# Exploring a nanobody interface with Agaricus bisporus lectin

A glutamate, the only acidic residue in the site, sat among tyrosines, arginines and small polar side chains on the strands of Agaricus bisporus lectin. This mushroom protein was the target for a 113-residue nanobody. All structures and binding effects here were computed, so experiments might tell a different story.

Target sequence: MTYTISIRVYQTTPKGFFRPVERTNWKYANGGTWDEVRGEYVLTMGGSGTSGSLRFVSSDTDESFVATFGVHNYKRWCDIVTNLTNEQTALVINQEYYGVPIRDQARENQLTSYNVANAKGRRFAIEYTVTEGDNLKANLIIG

Starting nanobody: QVQLQESGGGLVQPGGSLRLSCAASGTDASLDNMGWYRQAPGKERELVASIILGINTHYAESVEGRFTISRDNVKNTLYLQMNSLKPEDTAMYYCRDILTNSWGQGTQVTVSS

Predicted structure:
């Protein structure tokens, strides 16, 4: 069963503008590909058990984060990692969801939404608007 | 902190209408990124409708065309207009500030068949 996750990105403040700088997917199992279609990022997966990550950077404010979206045990999941070190690329973070305990747990939680603040107090949220079926939809909201 | 208080729930017949209100207060109160959620007994809480950046609306398939999310920034109040209500709309309804992850205590809607 092929899954798609269509993601609309919203930036809510004029201070700090985040741009996508990297996209990757889990390299094993059902894989994944990213497309941009009508202002949305679309992750297409060959089945359950895979994911994709997007890294965003705001150069003006020296802030970055990785947002990850996937399907685990036939349910969507998501996570956001903030306060990235130089070594924490989307590729590195995506792989950690399949071997690092705290990242594994985020995947296992199968959340329909996630909310976090970074060290500067900026808030980020993922909210799935379609949480079931094979054509999922989510909003990524950058505060 | 954002503080949210829902009101307007009640008992209504199928096909009826209700308008829920969510009054927002606090120093960080904003209605730019808000959502209505519901939880029926024995079910998980689900998104009903949301508004992002003050204008971008989203609706669950089960309520599209029947429910309308809106806001009044003067009254600092979020609304959910619910028309053509069905028994399956029976649930506790909550408002949420999505970015701060603040929730109200909920208001009960019961549609008796």
């Amino acid at each position: 069963m092929t899954y798609t996750i269509s993601i609309r990105v919203y930036q809510t403040t004029p201070k700090g503008f985040f741009r996508p700088v990297e996209r990757t997917n889990w390299k094993y199992a059902n894989g994944g590909t990213w497309d941009e279609v009508r202002g949305e990022y679309v992750l297409t997966m060959g089945g359950s058990g895979t994911s994709g990550s997007l890294r965003f950077v705001s150069s003006d404010t020296d802030e970055s984060f990785v947002a990850t979206f996937g399907v685990h045990n036939y349910k969507r999941w998501c996570d956001i990692v903030t306060n990235l070190t130089n070594e924490q690329t989307a590729l590195v973070i995506n792989q950690e969801y399949y071997g690092v305990p705290i990242r594994d747990q985020a995947r296992e939680n199968q959340l329909t939404s996630y909310n976090v603040a970074n060290a500067k107090g900026r808030r980020f949220a993922i909210e799935y608007t379609v949480t079931e079926g094979d054509n999922l939809k989510a909003n990524l909201i950058i505060g | 902190q954002v503080q949210l208080q829902e009101s307007g729930g009640g008992l209504v017949q199928p096909g009826g209408s209700l308008r829920l209100s969510c009054a927002a207060s606090g120093t960080d109160a904003s209605l730019d990124n808000m959502g209505w959620y519901r939880q029926a007994p024995g079910k998980e809480r689900e998104l009903v409708a949301s508004i992002i950046l003050g204008i971008n609306t989203h609706y669950a398939e089960s309520v599209e065309g029947r429910f309308t999310i809106s806001r009044d920034n003067v009254k600092n109040t979020l609304y959910l207009q619910m028309n053509s209500l069905k028994p399956e709309d029976t649930a506790m309804y909550y408002c949420r500030d999505i970015l701060t992850n603040s929730w109200g205590q909920g208001t009960q809607v019961t549609v008796s068949s």

Residues are numbered sequentially along each chain, without an antibody numbering scheme. Every step changed the nanobody and compared the result with the parent sequence, meaning the best design up to that point.

## Step 1: L53W and R96Q

The binder's L53, in CDR2, rested against target Y10 and T12, while R96, in CDR3, formed a salt bridge with target E127. Predicted binding under L53W and R96Q was severely impaired. The model could not place the variant reliably. Tryptophan added bulk and glutamine removed a charge, but their effects could not be separated.

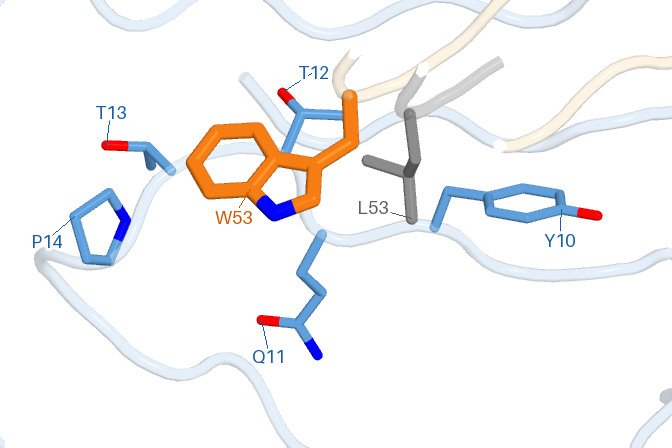
L53W near target Y10, Q11 and T12, with the old side chain gray, the new one orange and target residues blue. These views use one predicted model apiece and draw its polar contacts as dashes; the text follows the consensus of the predictions, so the two can differ.

## Step 2: L99S

L99, in CDR3, nestled against target R123, F124, I141 and G143, and its backbone hydrogen-bonded to N115. With L99S in place, the binder was predicted to fall far short of the parent sequence. No dependable binding arrangement emerged. Small, polar serine probably could not fill the space that leucine had covered.

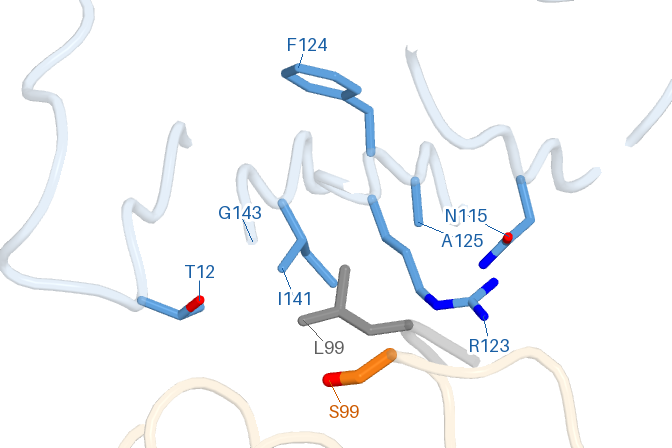
L99S overlaid on the parent's pose, beside target R123, F124, I141 and G143.

## Step 3: R96K

This change put lysine in place of the arginine paired with target E127. For the R96K variant, the modelled interface bound about as well as before. Lysine lost the salt bridge and only grazed target S113, suggesting that the bridge was dispensable here, at least with a positive charge retained. The parent sequence stayed.

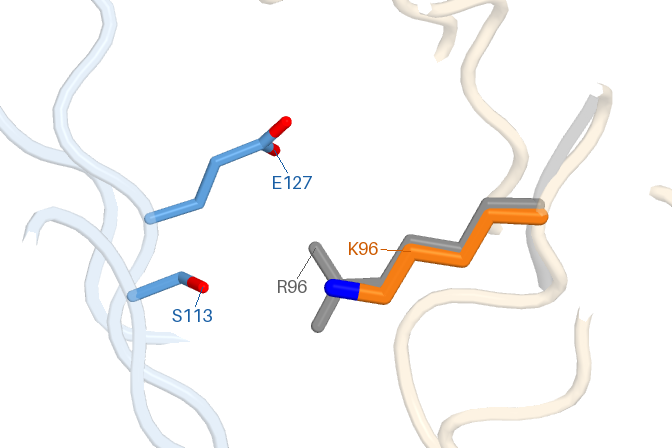
R96K with target S113 and E127.

## Step 4: H58Y

H58, in CDR2, hydrogen-bonded to target Y10 and N139 and leaned on Y10 and T129. Honestly, the H58Y mutant looked like a wash in the predictions. Tyrosine kept the bond to Y10 and lay against Y10, T129 and N139. Extra packing may have offset the lost bond to N139, and the change was not adopted.

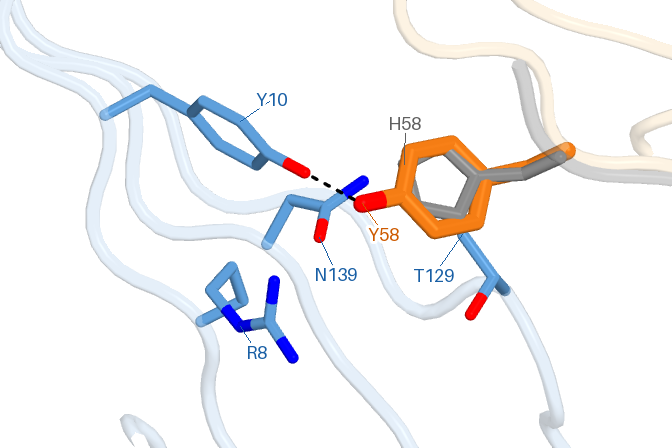
H58Y among target R8, Y10, T129 and N139.

## Step 5: L53Y

Tyrosine replaced the leucine lying on target Y10 and T12. Computed binding under L53Y was greatly weakened. The ring contacted Q11 and T12 but no longer Y10. Together with the tryptophan variant in step 1, this suggested that a large aromatic fitted poorly where leucine had met Y10.

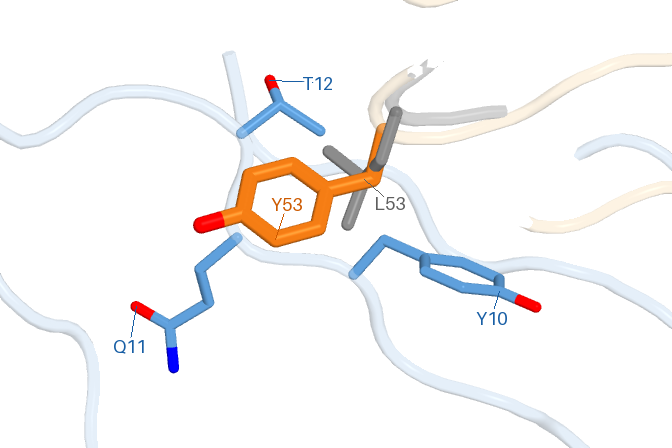
L53Y beside target Y10, Q11 and T12.

## Step 6: I55D and T100L

I55, in CDR2, had no lasting contact with the target, and T100, in CDR3, only brushed target N115 and R123. With I55D and T100L in place, the binder was predicted to outbind the parent sequence. The contacts did not explain why: D55 remained uninvolved and L100 remained marginal. Neither change could be credited alone, and both were carried forward.

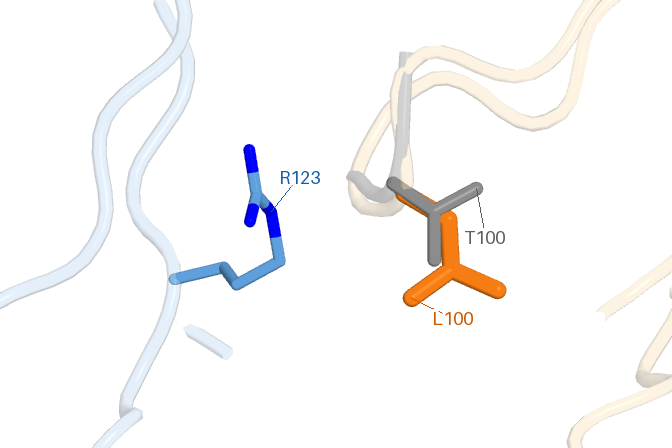
T100L near target R123.

## Step 7: I98N and L100R

The backbone of I98, in CDR3, hydrogen-bonded to target N115, while L100 skimmed N115 and R123. For the I98N and L100R variant, predicted binding was far worse. The model settled on no trustworthy complex. Asparagine might have unsettled the loop, or arginine might have been repelled by target R123, but neither was tested alone.

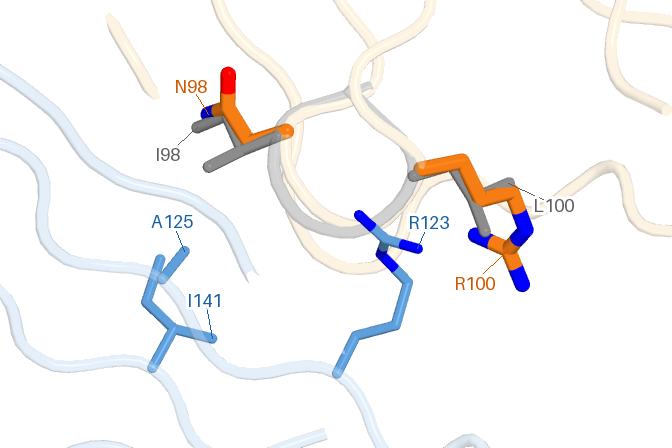
I98N and L100R overlaid on the parent's pose, near target R123, A125 and I141.

## Step 8: N33T

N33, in CDR1, made only glancing contact with target T12 and I141. The N33T mutant looked like an improvement in the model and joined the parent sequence. Threonine settled against I141, its methyl group plausibly suiting that nonpolar neighbor better than an amide had.

The effects spread. Binder I52 gained contact with target N139, while H58 exchanged its hydrogen bonds to Y10 and N139 for a bond to the T129 backbone.

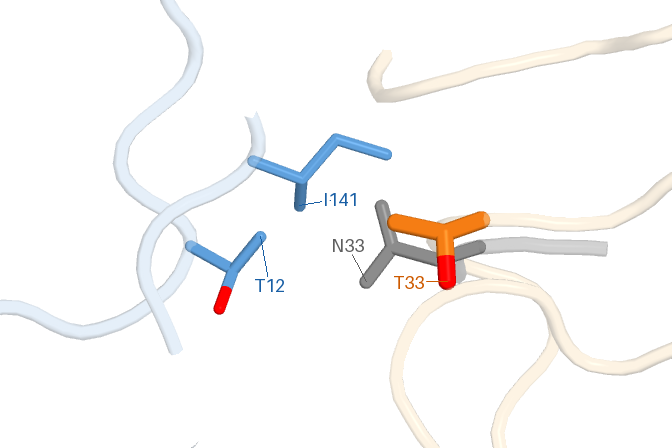
N33T with target T12 and I141.

## Step 9: I52L and R96K

I52, in CDR2, lay against target Y10, N139 and I141, and R96 still paired with E127. Predicted binding under I52L and R96K was sharply impaired. L52 kept the same partners, K96 barely reached S113 and E127, and binder L53 lost Y10. Since R96K had been neutral in an earlier parent, suspicion fell on leucine's different branching, though I52L was never tested separately.

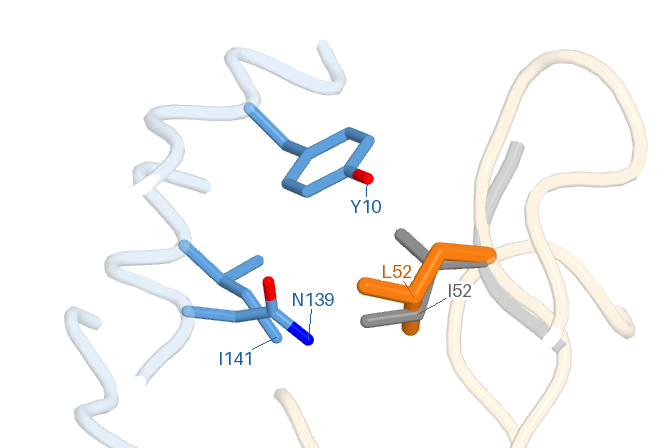
I52L against target Y10, N139 and I141.

## Step 10: L99Y and L100D

L99 sat against target R123, F124, I141 and G143, with L100 at the fringe of R123. With L99Y and L100D in place, the binder was expected to underperform the parent sequence badly. Its position on the target was uncertain. Any attraction between aspartate and R123 evidently did not rescue the pair, and either change could have done harm.

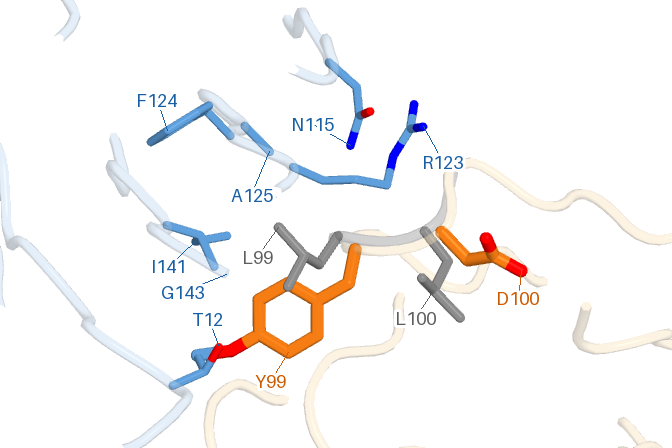
L99Y and L100D near target N115, R123, F124 and I141.

## Step 11: L99F

Phenylalanine alone replaced the leucine contacting target R123, F124, I141 and G143. For the L99F variant, the computed interface bound much worse. The ring kept those partners and added A125, but binder H58 lost its bond to the T129 backbone. The larger side chain may have nudged the whole binder out of position.

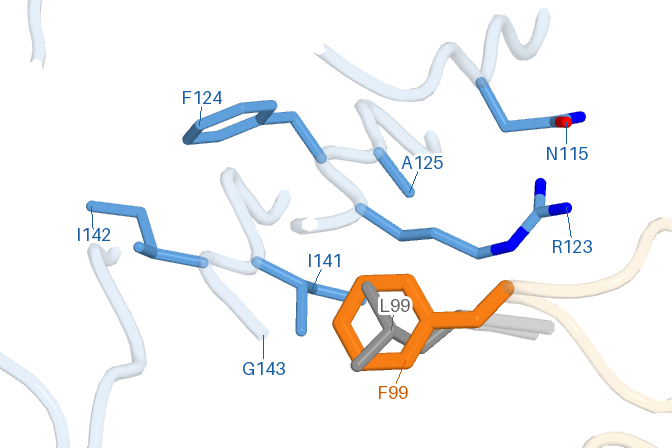
L99F among target R123, F124, A125, I141 and G143.

## Step 12: H58D

By now, H58 rested on target T129 and hydrogen-bonded to its backbone. The H58D mutant was predicted to be a step forward, and it entered the parent sequence. Aspartate stayed against T129 and hydrogen-bonded to N139 instead. Its short carboxylate may have suited this polar patch, perhaps helped by nearby target R8, although no salt bridge appeared.

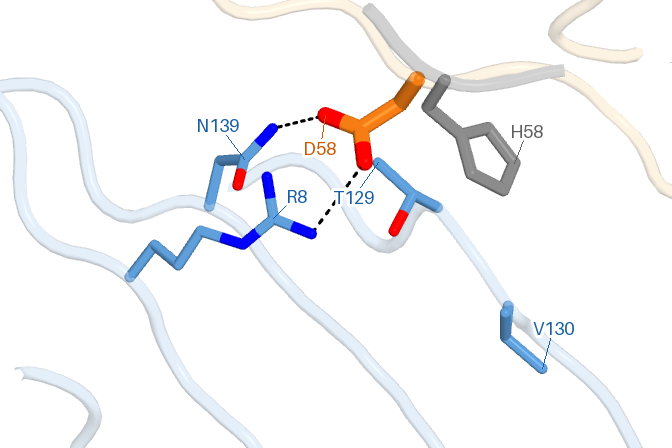
H58D with target R8, T129, V130 and N139.

## Step 13: I52N

Asparagine replaced the isoleucine spanning target Y10, N139 and I141. Modelled binding under I52N was heavily impaired. No credible placement was found. A polar amide was probably a poor partner for Y10 and I141, and step 9 had hinted that shape mattered here too.

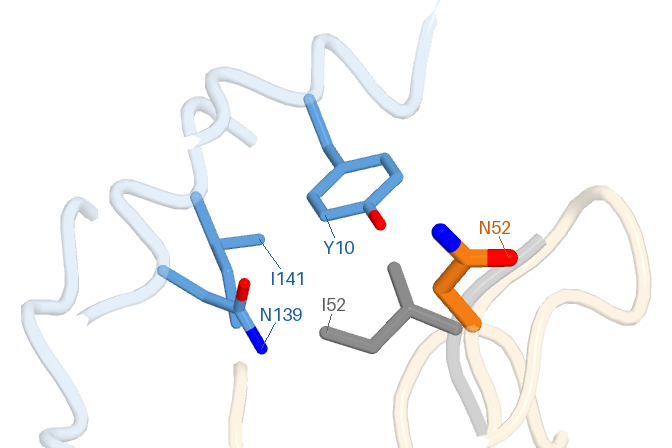
I52N overlaid on the parent's pose, beside target Y10, N139 and I141.

## Step 14: L99Y

Tyrosine was now tried alone at L99, which contacted target R123, F124, I141 and G143 and bonded to N115 through its backbone. With L99Y in place, the binder was predicted to trail far behind the parent sequence. Tyrosine kept the N115 bond and added hydrogen bonding with R123, but lost contact with F124. The new bonding apparently could not make up for a poorer fit.

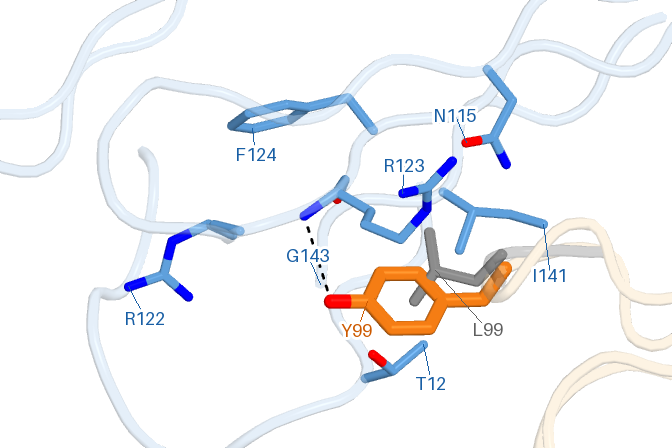
L99Y near target N115, R123, F124, I141 and G143.

## Step 15: S50L and L100I

S50, in CDR2, lightly touched target N139, and L100 grazed N115 and R123. For the S50L and L100I variant, predicted binding was worse, though the loss was milder than the earlier ones. L50 reached T129, I100 only brushed R123, and binder I98 lost a contact it had acquired with I141. Added bulk at position 50 or new branching at 100 could have shifted the fit.

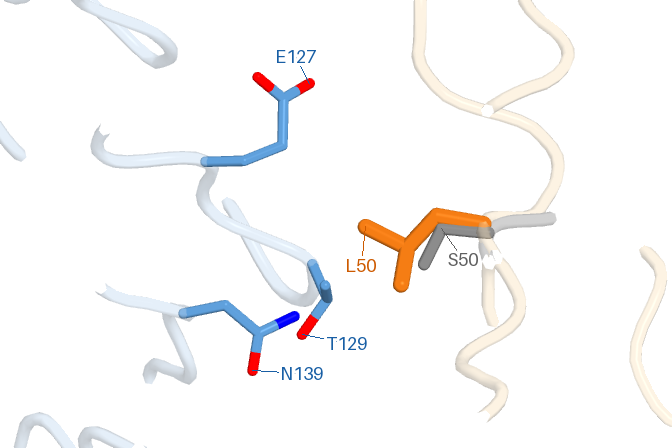
S50L beside target E127, T129 and N139.

## Step 16: R96G and L99G

Glycine replaced both R96, the partner of target E127, and L99, which covered the patch around F124 and I141. Honestly, the double mutant looked like a large step backward in the predictions. The model gave no convincing complex. Removing both side chains probably emptied part of the interface and loosened CDR3, with the share of each unknown.

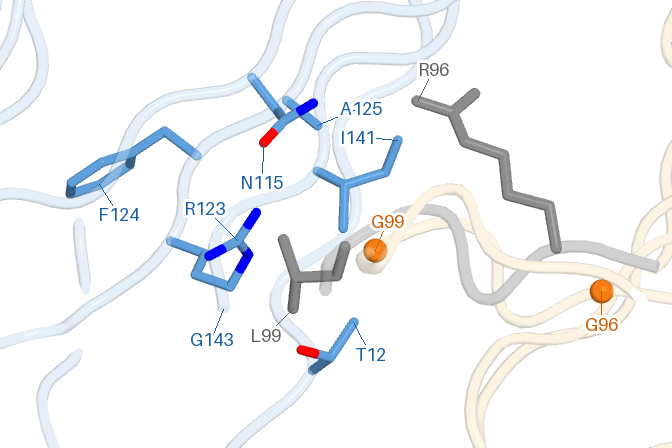
R96G and L99G in a close-up showing target N115, R123, F124 and I141.

## Step 17: L99F

L99F was tried again, now alongside D58, with L99 still against target R123, F124, I141 and G143 and bonded to N115. Predicted binding under L99F was again severely impaired. Phenylalanine retained those contacts and added A125 and I142, while binder I98 lost I141. Once more, the ring seemed to gain contacts at a neighbor's expense.

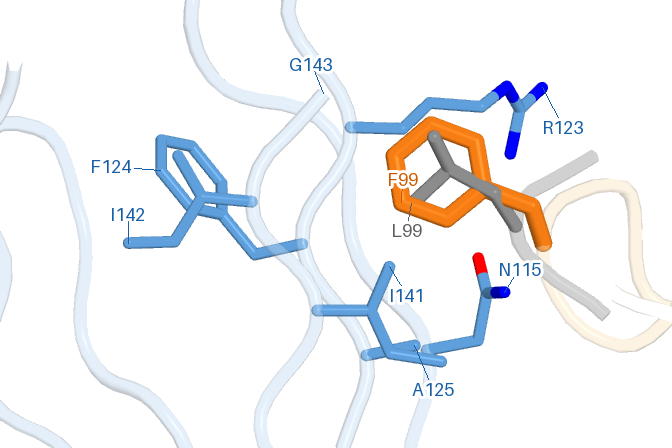
L99F with target R123, F124, A125, I141, I142 and G143.

## The resulting design

The best design came from step 12 and carried N33T, I55D, H58D and T100L. It was predicted to bind far better than the starting nanobody, and its interface was modelled with confidence.

Final nanobody: QVQLQESGGGLVQPGGSLRLSCAASGTDASLDTMGWYRQAPGKERELVASIILGDNTDYAESVEGRFTISRDNVKNTLYLQMNSLKPEDTAMYYCRDILLNSWGQGTQVTVSS

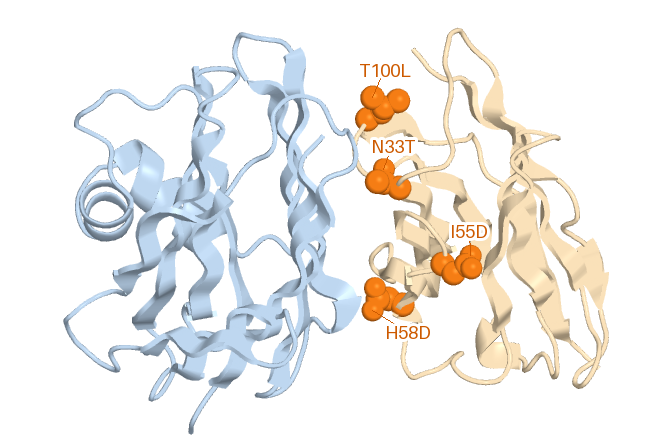
The final complex, with the target pale blue, the binder pale orange and side chains that differ from the start as orange spheres.

## What this target wants from a binder

The predictions favored compact, nonpolar side chains around target Y10 and I141. Binder L99 filled the patch formed by R123, F124, I141 and G143, where serine and aromatic rings both fared badly. I52 spanned Y10, N139 and I141, L53 covered Y10 and T12, and threonine at position 33 added packing against I141.

Beside target T129 and N139, the model preferred aspartate at binder position 58. The backbone of binder residues 98 and 99 bonded to N115. Binder Y37 and R96 met E127, although lysine at 96 was tolerated as a single change. L47, N56 and N101 supplied untested contacts with T129, Y10 and N115, respectively, and D55 and L100 helped as a pair for reasons the contacts left unclear.

The predictions argued against aromatics at positions 53 and 99, small polar replacements at 52 and 99, and judging a change by added contacts alone. They favored side chains that fitted their own patch without displacing the rest of the interface.